# Reading a nanobody interface: edits against a NUDIX hydrolase

The target is a NUDIX hydrolase from unclassified Rathayibacter, possibly one domain of a longer protein: MRKGSDALGAKPLLQLCCAAKCIDLDGNILLIKRSKEPRKGAWSLPGGRIEPGETASDAAARELLEETGIVASRLKFHGISEYFDPRFHLVVLVYEVLSWSGVASQGDDALLTDWVKPDALCRLDHTEDLLRDALH

The binder is a nanobody, numbered sequentially along its chain, and it starts as: QVQLQESGGGLVQAGGSLRLSCAASGSVTSLNLMGWYRQAPGKQREFVAISTRKRSVYAGSVKGRFTISRDNAKNTVYLQMNSLEPEDTAVYYCNVFGNLEMYWGQGTQVTVSA

Backbone model:
């Protein structure tokens, strides 16, 4: 809740998050349409908050499954992406999904999922910094 | 350092039920994903069901007939299989995801006769 930060000078609380990058044989990236702030409605990598007692890589596998139905079998750490605005401060640990099973589909609470070519990102409202960091 | 022990497989007539169990030991907590895959002869291993603490996800071919559940106090996952069909015949593997990869049990045979 951001109301508690008023006493601390209105800085947003730091949140640790994860993201999962699946790239298929044609070079398409699996994206979801975000259902929560920040950037609700923008296309982004599957991911979410790391829960207490959960490793970042386990969180990435869990969020990938919950949002897309894709079951990861091997992950590799890719890097970190940071997001900061007046309301949010996220540190996102990005994992490359080296192997997986299943066919991507939206879950009951996911807005949309799609396999998107990197060249098509400019035509979508998407999380620019995260995807730049994940693709480089 | 995860060990998985499956049990509960066997022979059953079509329409019958079986309950599989998988006990996990080692570096496994209630936050780890646990689930079931299966492999029929000559086919690739395929997803059956997986459990998170928020929800369970099923392959389309078993949805409505199979139920995954979990007893976190025992680090044990279950697969209740109802309305079994001959096409469900396979070796069923328990799995857990941890430390960047999946760990597998030895498998338990389920055979559904017509």
């Amino acid at each position: 809740m951001r109301k508690g930060s008023d006493a601390l000078g209105a800085k947003p609380l730091l949140q640790l998050c994860c993201a999962a990058k699946c790239i298929d044989l044609d070079g398409n990236i699996l994206l979801i349409k975000r259902s929560k702030e920040p950037r609700k409605g923008a296309w982004s990598l599957p991911g979410g908050r790391i829960e207490p007692g959960e490793t970042a890589s386990d969180a990435a596998a869990r969020e990938l499954l919950e949002e897309t139905g894709i079951v990861a079998s091997r992950l590799k750490f890719h890097g970190i992406s940071e997001y900061f605005d007046p309301r949010f401060h996220l540190v996102v640990l990005v994992y490359e999904v080296l192997s997986w099973s299943g066919v991507a589909s939206q879950g009951d609470d996911a807005l949309l999922t799609d396999w998107v070519k990197p060249d098509a990102l400019c035509r979508l409202d998407h999380t620019e910094d995260l995807l730049r960091d994940a693709l480089h | 350092q995860v060990q998985l022990q499956e049990s509960g497989g066997g022979l059953v007539q079509a329409g019958g039920s079986l309950r599989l169990s998988c006990a996990a030991s080692g570096s496994v907590t209630s936050l780890n994903l646990m689930g079931w895959y299966r492999q029929a002869p000559g086919k690739q291993r395929e997803f059956v069901a997986i459990s998170t603490r928020k929800r369970s996800v099923y392959a389309g071919s078993v949805k409505g007939r199979f139920t995954i559940s979990r007893d976190n106090a025992k680090n044990t996952v279950y697969l209740q299989m109802n309305s079994l069909e001959p096409e469900d015949t396979a070796v069923y593997y328990c799995n857990v995801f941890g430390n960047l990869e999946m760990y597998w049990g030895q498998g338990t045979q389920v055979t559904v006769s017509a």

Every structure and every outcome below is a model's prediction; none has been measured in a laboratory.

In the starting model, the nanobody lies across a target surface that mixes greasy and acidic residues. From CDR3, F97 rests on the target's A61, A72, S73 and L75, while L100 covers S57, L75 and Y95. L100 and M102 also pair backbone to backbone with target L75 and S73. From CDR2, I50 meets L65 and V71, T52 reaches R62 and E66, and R55 engages E66 and D109. CDR1 adds L31 against E54, N32 hydrogen-bonded to D58, and L33 over A61, R62 and L65. This design is the first incumbent.

1. What happens when two CDR2 arginines change together, R53->D and R55->T? The mutant is predicted to bind much more weakly, so the incumbent stays. R53 has no steady contact to lose, but R55 lies along target E66, hydrogen-bonds to its backbone and forms a salt bridge with D109. The model finds no dependable placement for the mutant. Threonine is short and uncharged, so it probably cannot replace those contacts, though the paired edits leave the blame unassigned.

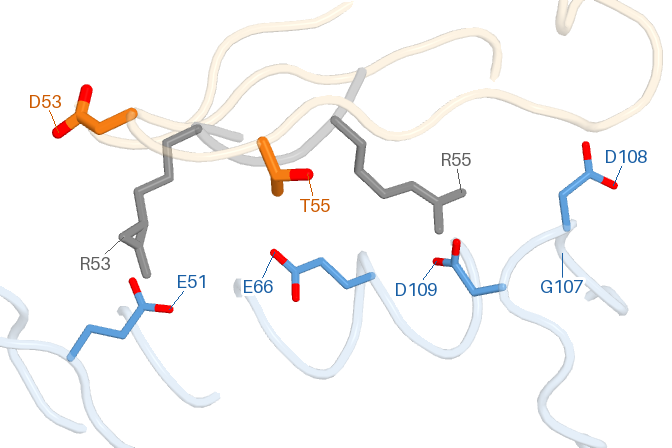
Close-up of R53->D and R55->T, with the old side chains gray, the new ones orange and target residues E51, E66, G107, D108 and D109 blue. Each close-up shows one of several predicted models, with close polar atoms joined by dashes; the text goes by what most predictions agree on, which may be fewer bonds.

2. How does the starting design take two neighboring CDR3 edits, L100->F and E101->L? The pair is predicted to be harmful, and the incumbent is kept. F100 keeps everything L100 had: contact with target S57, L75 and Y95, and the backbone pairing with L75. At the next position, E101 only grazes S73 and R74, whereas L101 leans on R74. A greasy leucine beside a charged arginine may be a poor match, but the contacts alone do not settle the matter.

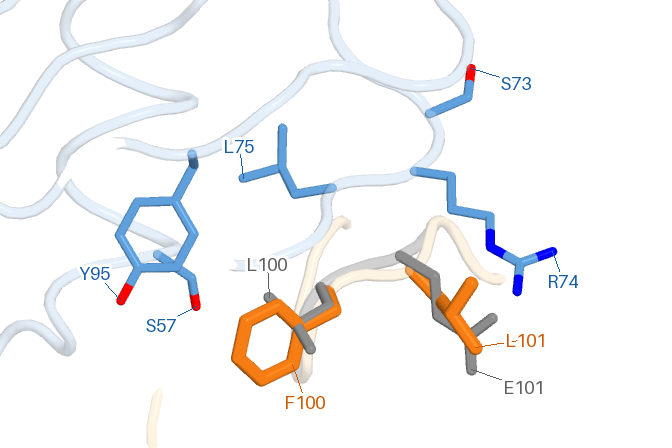
Close-up of L100->F and E101->L, with target residues S57, S73, R74, L75 and Y95.

3. What if CDR2 gains an acid, T52->E, while CDR3 takes L100->I? Predicted binding is far weaker, and the incumbent remains. T52 touches target R62 and E66 and hydrogen-bonds to E66; L100 sits over S57, L75 and Y95. Neither new side chain can be placed with confidence. E52 would bring negative charge toward E66, a likely source of repulsion, although R62 is also nearby and the isoleucine may share the fault.

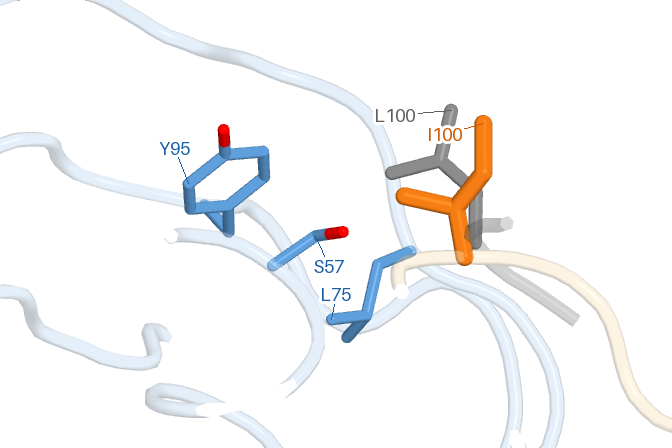
Close-up of L100->I, laid onto the earlier design's pose, with target residues S57, L75 and Y95.

4. Can the incumbent accept L31->V in CDR1 together with R55->Q in CDR2? This mutant is predicted to be severely harmful and is not carried forward. L31 contacts target E54, and R55 holds E66 and D109; with both changed, no reliable pose emerges. Glutamine is polar but uncharged, so it could not restore the salt bridge to D109. How much the smaller valine contributes is unknown.

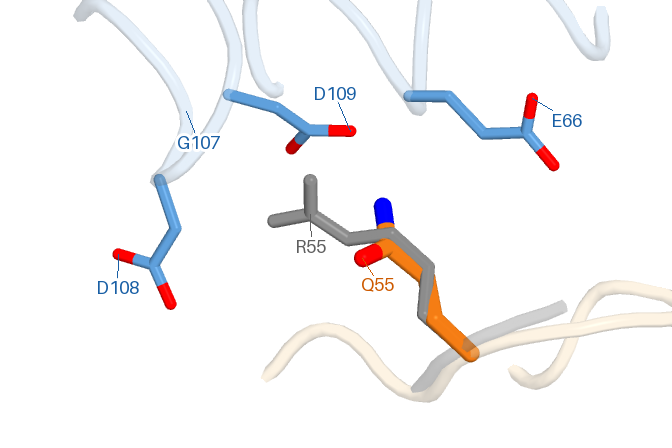
Close-up of R55->Q, laid onto the earlier design's pose, with target residues E66, G107, D108 and D109.

5. What does a single hydroxyl do at the CDR3 phenylalanine, F97->Y? It is predicted to be very harmful, and the incumbent holds its place. F97 nestles among target A61, A72, S73 and L75, a largely nonpolar setting. Tyrosine is still aromatic but adds a polar group, which this patch probably does not welcome. The model offers no trustworthy pose for it.

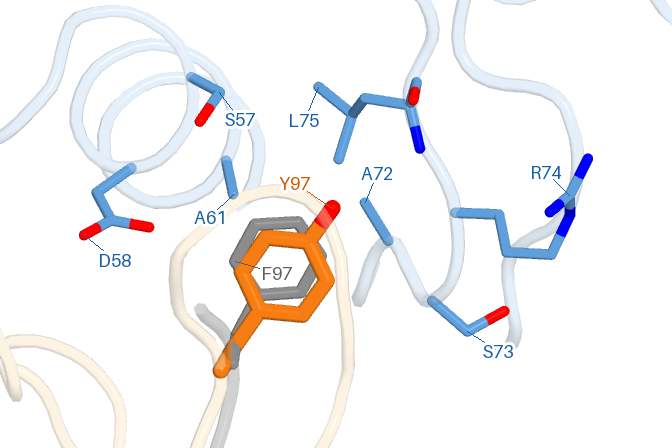
Close-up of F97->Y, with target residues S57, D58, A61, A72, S73, R74 and L75.

6. Does the shape of a greasy side chain matter in CDR1, with L31->I alone? The mutant is predicted to bind more weakly, leaving the incumbent in place. I31 loses L31's contact with target E54, and the whole pose shifts. R55 now pairs with E51 but comes near the like-charged R62, and binder K63 pairs with D108. In exchange, Y37 loses its hydrogen bond to S101, F47 its contact with V71, and T52 its hydrogen bond to E66. Leucine and isoleucine are equally greasy, so the difference in branching may be what matters.

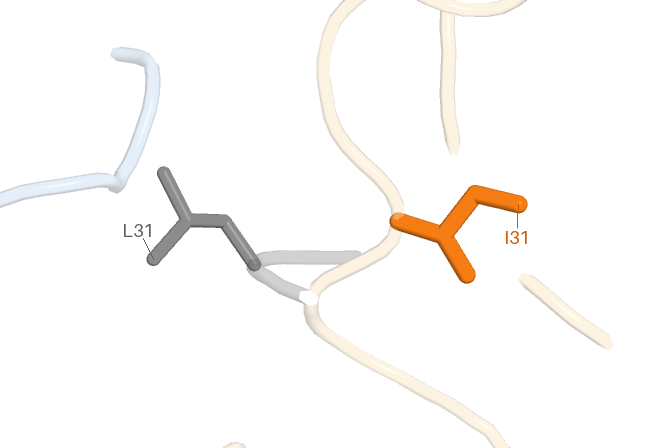
Close-up of L31->I, with the old binder laid onto the new pose and no target residue near enough to be drawn.

7. How does histidine serve in place of the CDR2 arginine, R55->H, with nothing else changed? It is predicted to be strongly harmful, so the incumbent is unchanged. The arginine's contacts with target E66 and its salt bridge to D109 have no confident replacement. Histidine is smaller and mostly uncharged at neutral pH, which probably suits this acidic neighborhood less well.

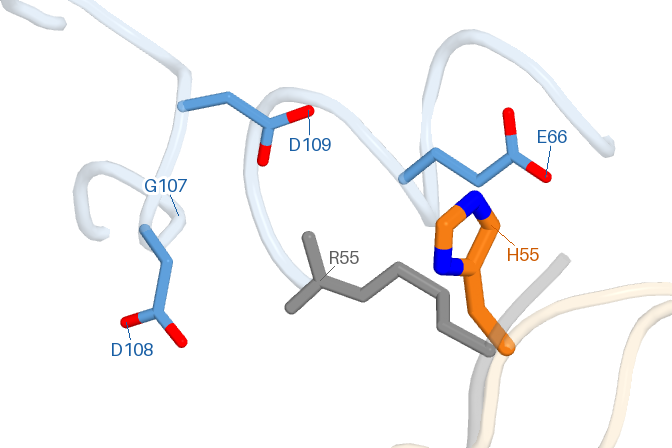
Close-up of R55->H, laid onto the earlier design's pose, with target residues E66, G107, D108 and D109.

8. What follows from giving a bare CDR3 position a long, charged side chain, G98->R? The edit is predicted to be helpful, and the mutant becomes the new incumbent. G98 merely brushes target D58; R98 forms a salt bridge with it, a natural match of opposite charges. Nearby, the backbone of N99 also hydrogen-bonds to D58, L31 reaches E51, and F47 touches S101. Y37 gives up its hydrogen bond to S101.

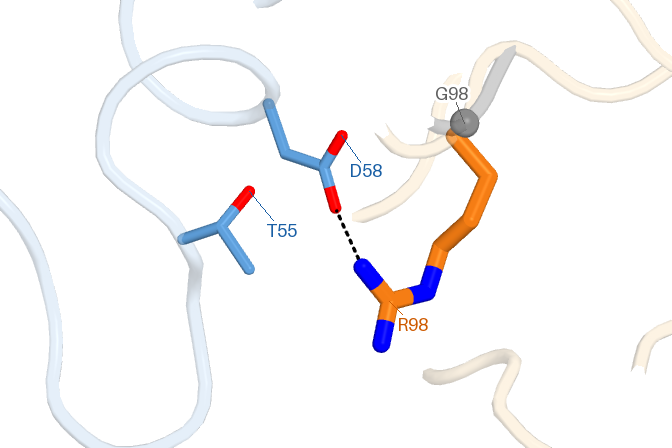
Close-up of G98->R, with target residues T55 and D58.

9. With R98 now in place, what do F97->E and L100->I do to CDR3? Together they are predicted to weaken binding greatly, and the incumbent with R98 stays. E97 only skims the patch that F97 filled, and I100 keeps S57 but loses L75 and Y95, along with the backbone pairing to L75. R98's salt bridge to D58 and M102's backbone pairing with S73 vanish too. A charged side chain probably fits poorly on this nonpolar surface, but isoleucine's share cannot be separated.

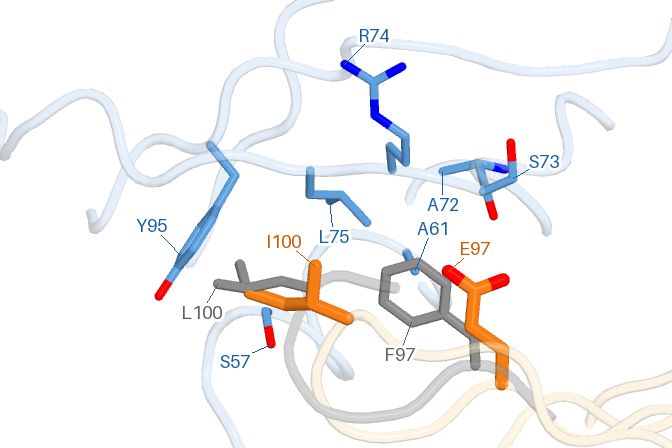
Close-up of F97->E and L100->I, with target residues S57, A61, A72, S73, R74, L75 and Y95.

10. Is there room in CDR2 for a large aromatic, I50->W? The mutant is predicted to bind more weakly, so the incumbent does not change. I50 touches both target L65 and V71, while W50 keeps only V71. Y37 regains its hydrogen bond to S101, but L31 loses E51, and F47 loses V71 and S101. Tryptophan's bulk may be disturbing its neighbors.

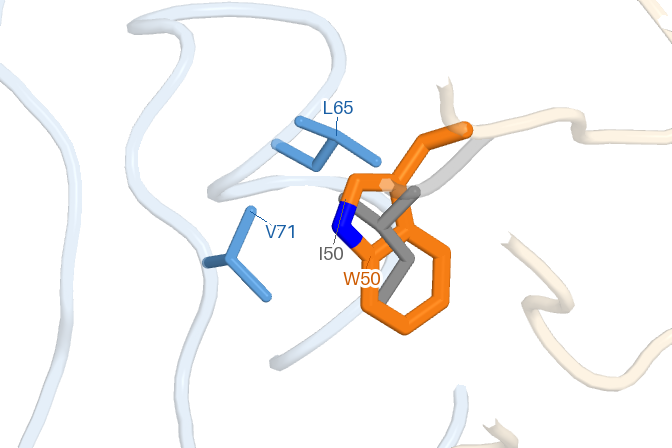
Close-up of I50->W, with target residues L65 and V71.

11. What comes of L33->P in CDR1 alongside E101->Q in CDR3? The pair is predicted to be helpful, and this mutant, which also carries R98, is the new incumbent. P33 still rests on target R62 and L65 but lets go of A61. Q101 grazes S73 and R74, where E101 grazed S73 alone, and Y37 recovers its hydrogen bond to S101. These modest changes do not clearly explain the gain, nor show which edit brings it.

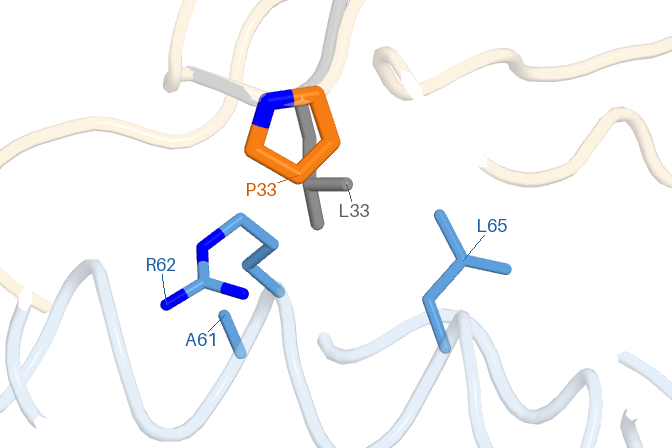
Close-up of L33->P, with target residues A61, R62 and L65.

12. How does this incumbent respond to I50->N in CDR2 and F97->E in CDR3? The mutant is predicted to bind far more weakly and is set aside. N50 still meets target L65 and V71, but E97 keeps only L75 from F97's patch and sits close to D58, where like charges probably repel. R55 gains L65, while P33 loses it; Y37's hydrogen bond and L100's backbone pairing also go. The two edits remain entangled.

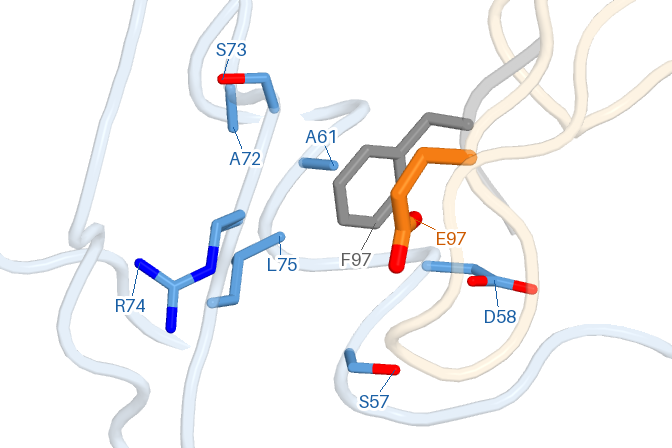
Close-up of F97->E, with target residues S57, D58, A61, A72, S73, R74 and L75.

13. What if two positions return to their original residues, P33->L and R98->G, while Q101 remains? Predicted binding falls sharply, and the incumbent keeps both P33 and R98. L33 touches target D58, A61 and R62 but not L65, and G98 has no side chain to pair with D58. I50 also loses V71, T52 loses L65, and K54 loses E66. The missing charge pair is a likely part of the loss, though not provably all of it.

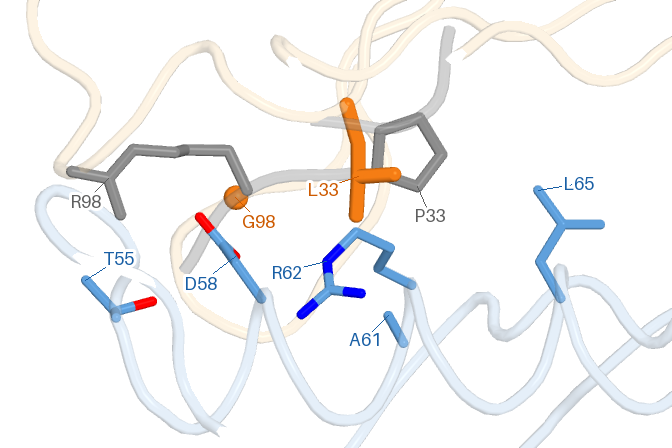
Close-up of P33->L and R98->G, with target residues T55, D58, A61, R62 and L65.

14. Can CDR2 take R53->E while CDR3 takes L100->F? The pair is predicted to be harmless, with no real change, and the incumbent is retained. R53 only skims target E66, and E53 has no steady contact. F100 matches L100 on S57, L75 and Y95 and in its backbone pairing with L75, while L31 adds R62. Both L100 and F100 are nonpolar, which probably helps the swap pass.

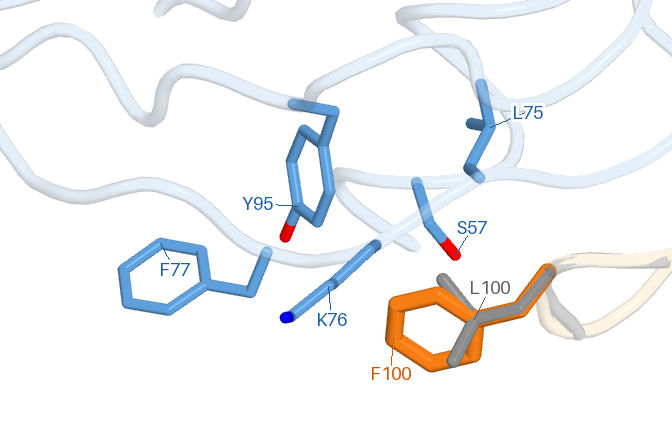
Close-up of L100->F, with target residues S57, L75, K76, F77 and Y95.

15. And what does the milder R53->K do by itself? It is predicted to be harmless, again about level, so the incumbent stands. K53 brushes target E66 just as R53 did. The positive charge is kept and the contact is slight, so little seems to depend on the swap.

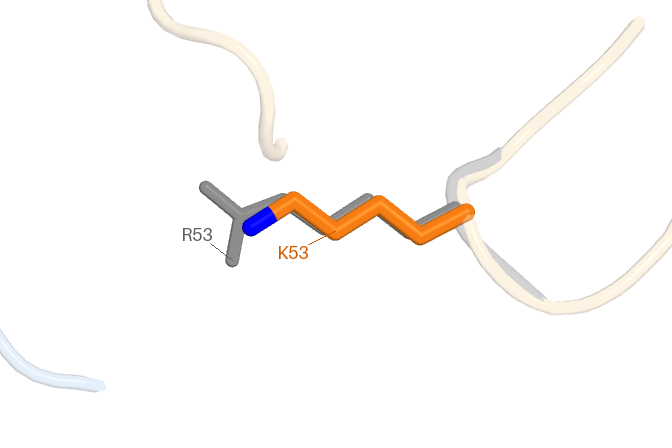
Close-up of R53->K, with no target residue near enough to be drawn.

The best design overall is therefore the mutant from question 11, which carries L33->P, G98->R and E101->Q and is predicted to bind far more tightly than the starting design: QVQLQESGGGLVQAGGSLRLSCAASGSVTSLNPMGWYRQAPGKQREFVAISTRKRSVYAGSVKGRFTISRDNAKNTVYLQMNSLEPEDTAVYYCNVFRNLQMYWGQGTQVTVSA

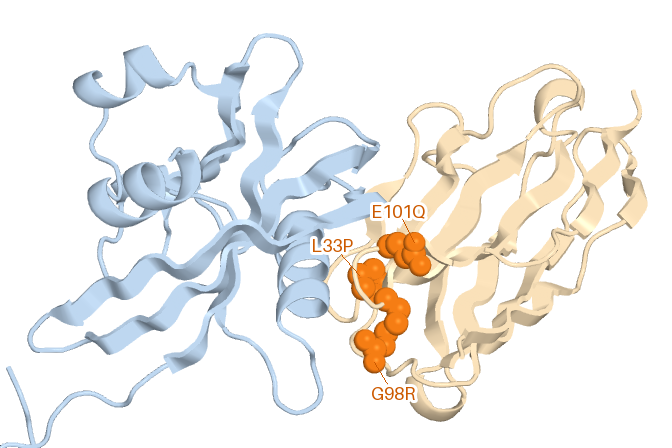
The whole final complex, with the target pale blue, the binder pale orange and the side chains that differ from the start shown as orange spheres.

What do the predictions favor against this target? They favor a greasy CDR3 core framed by positive charge. Position 97 wants phenylalanine on A61, A72, S73 and L75: tyrosine alone fails, and glutamate fails in both its pairings. Position 100 wants a nonpolar side chain over S57, L75 and Y95. Leucine serves well and phenylalanine can be tolerated, while isoleucine appears only in failing pairs. Position 98 favors arginine, facing D58.

In CDR2, position 55 wants arginine near E66 and D109; histidine fails alone, and threonine and glutamine fail in company. Position 50 suits isoleucine better than tryptophan, with asparagine untested alone. Position 53 is permissive, accepting lysine alone and glutamate alongside F100. Glutamate at 52 is a doubtful choice, seen only in a failing pair.

In CDR1, leucine at 31 is preferred to isoleucine. Proline at 33 and glutamine at 101 arrive together in a better design, so their separate worth stays open. The main things to avoid are acid or added polarity at 97 and the loss of arginine at 55.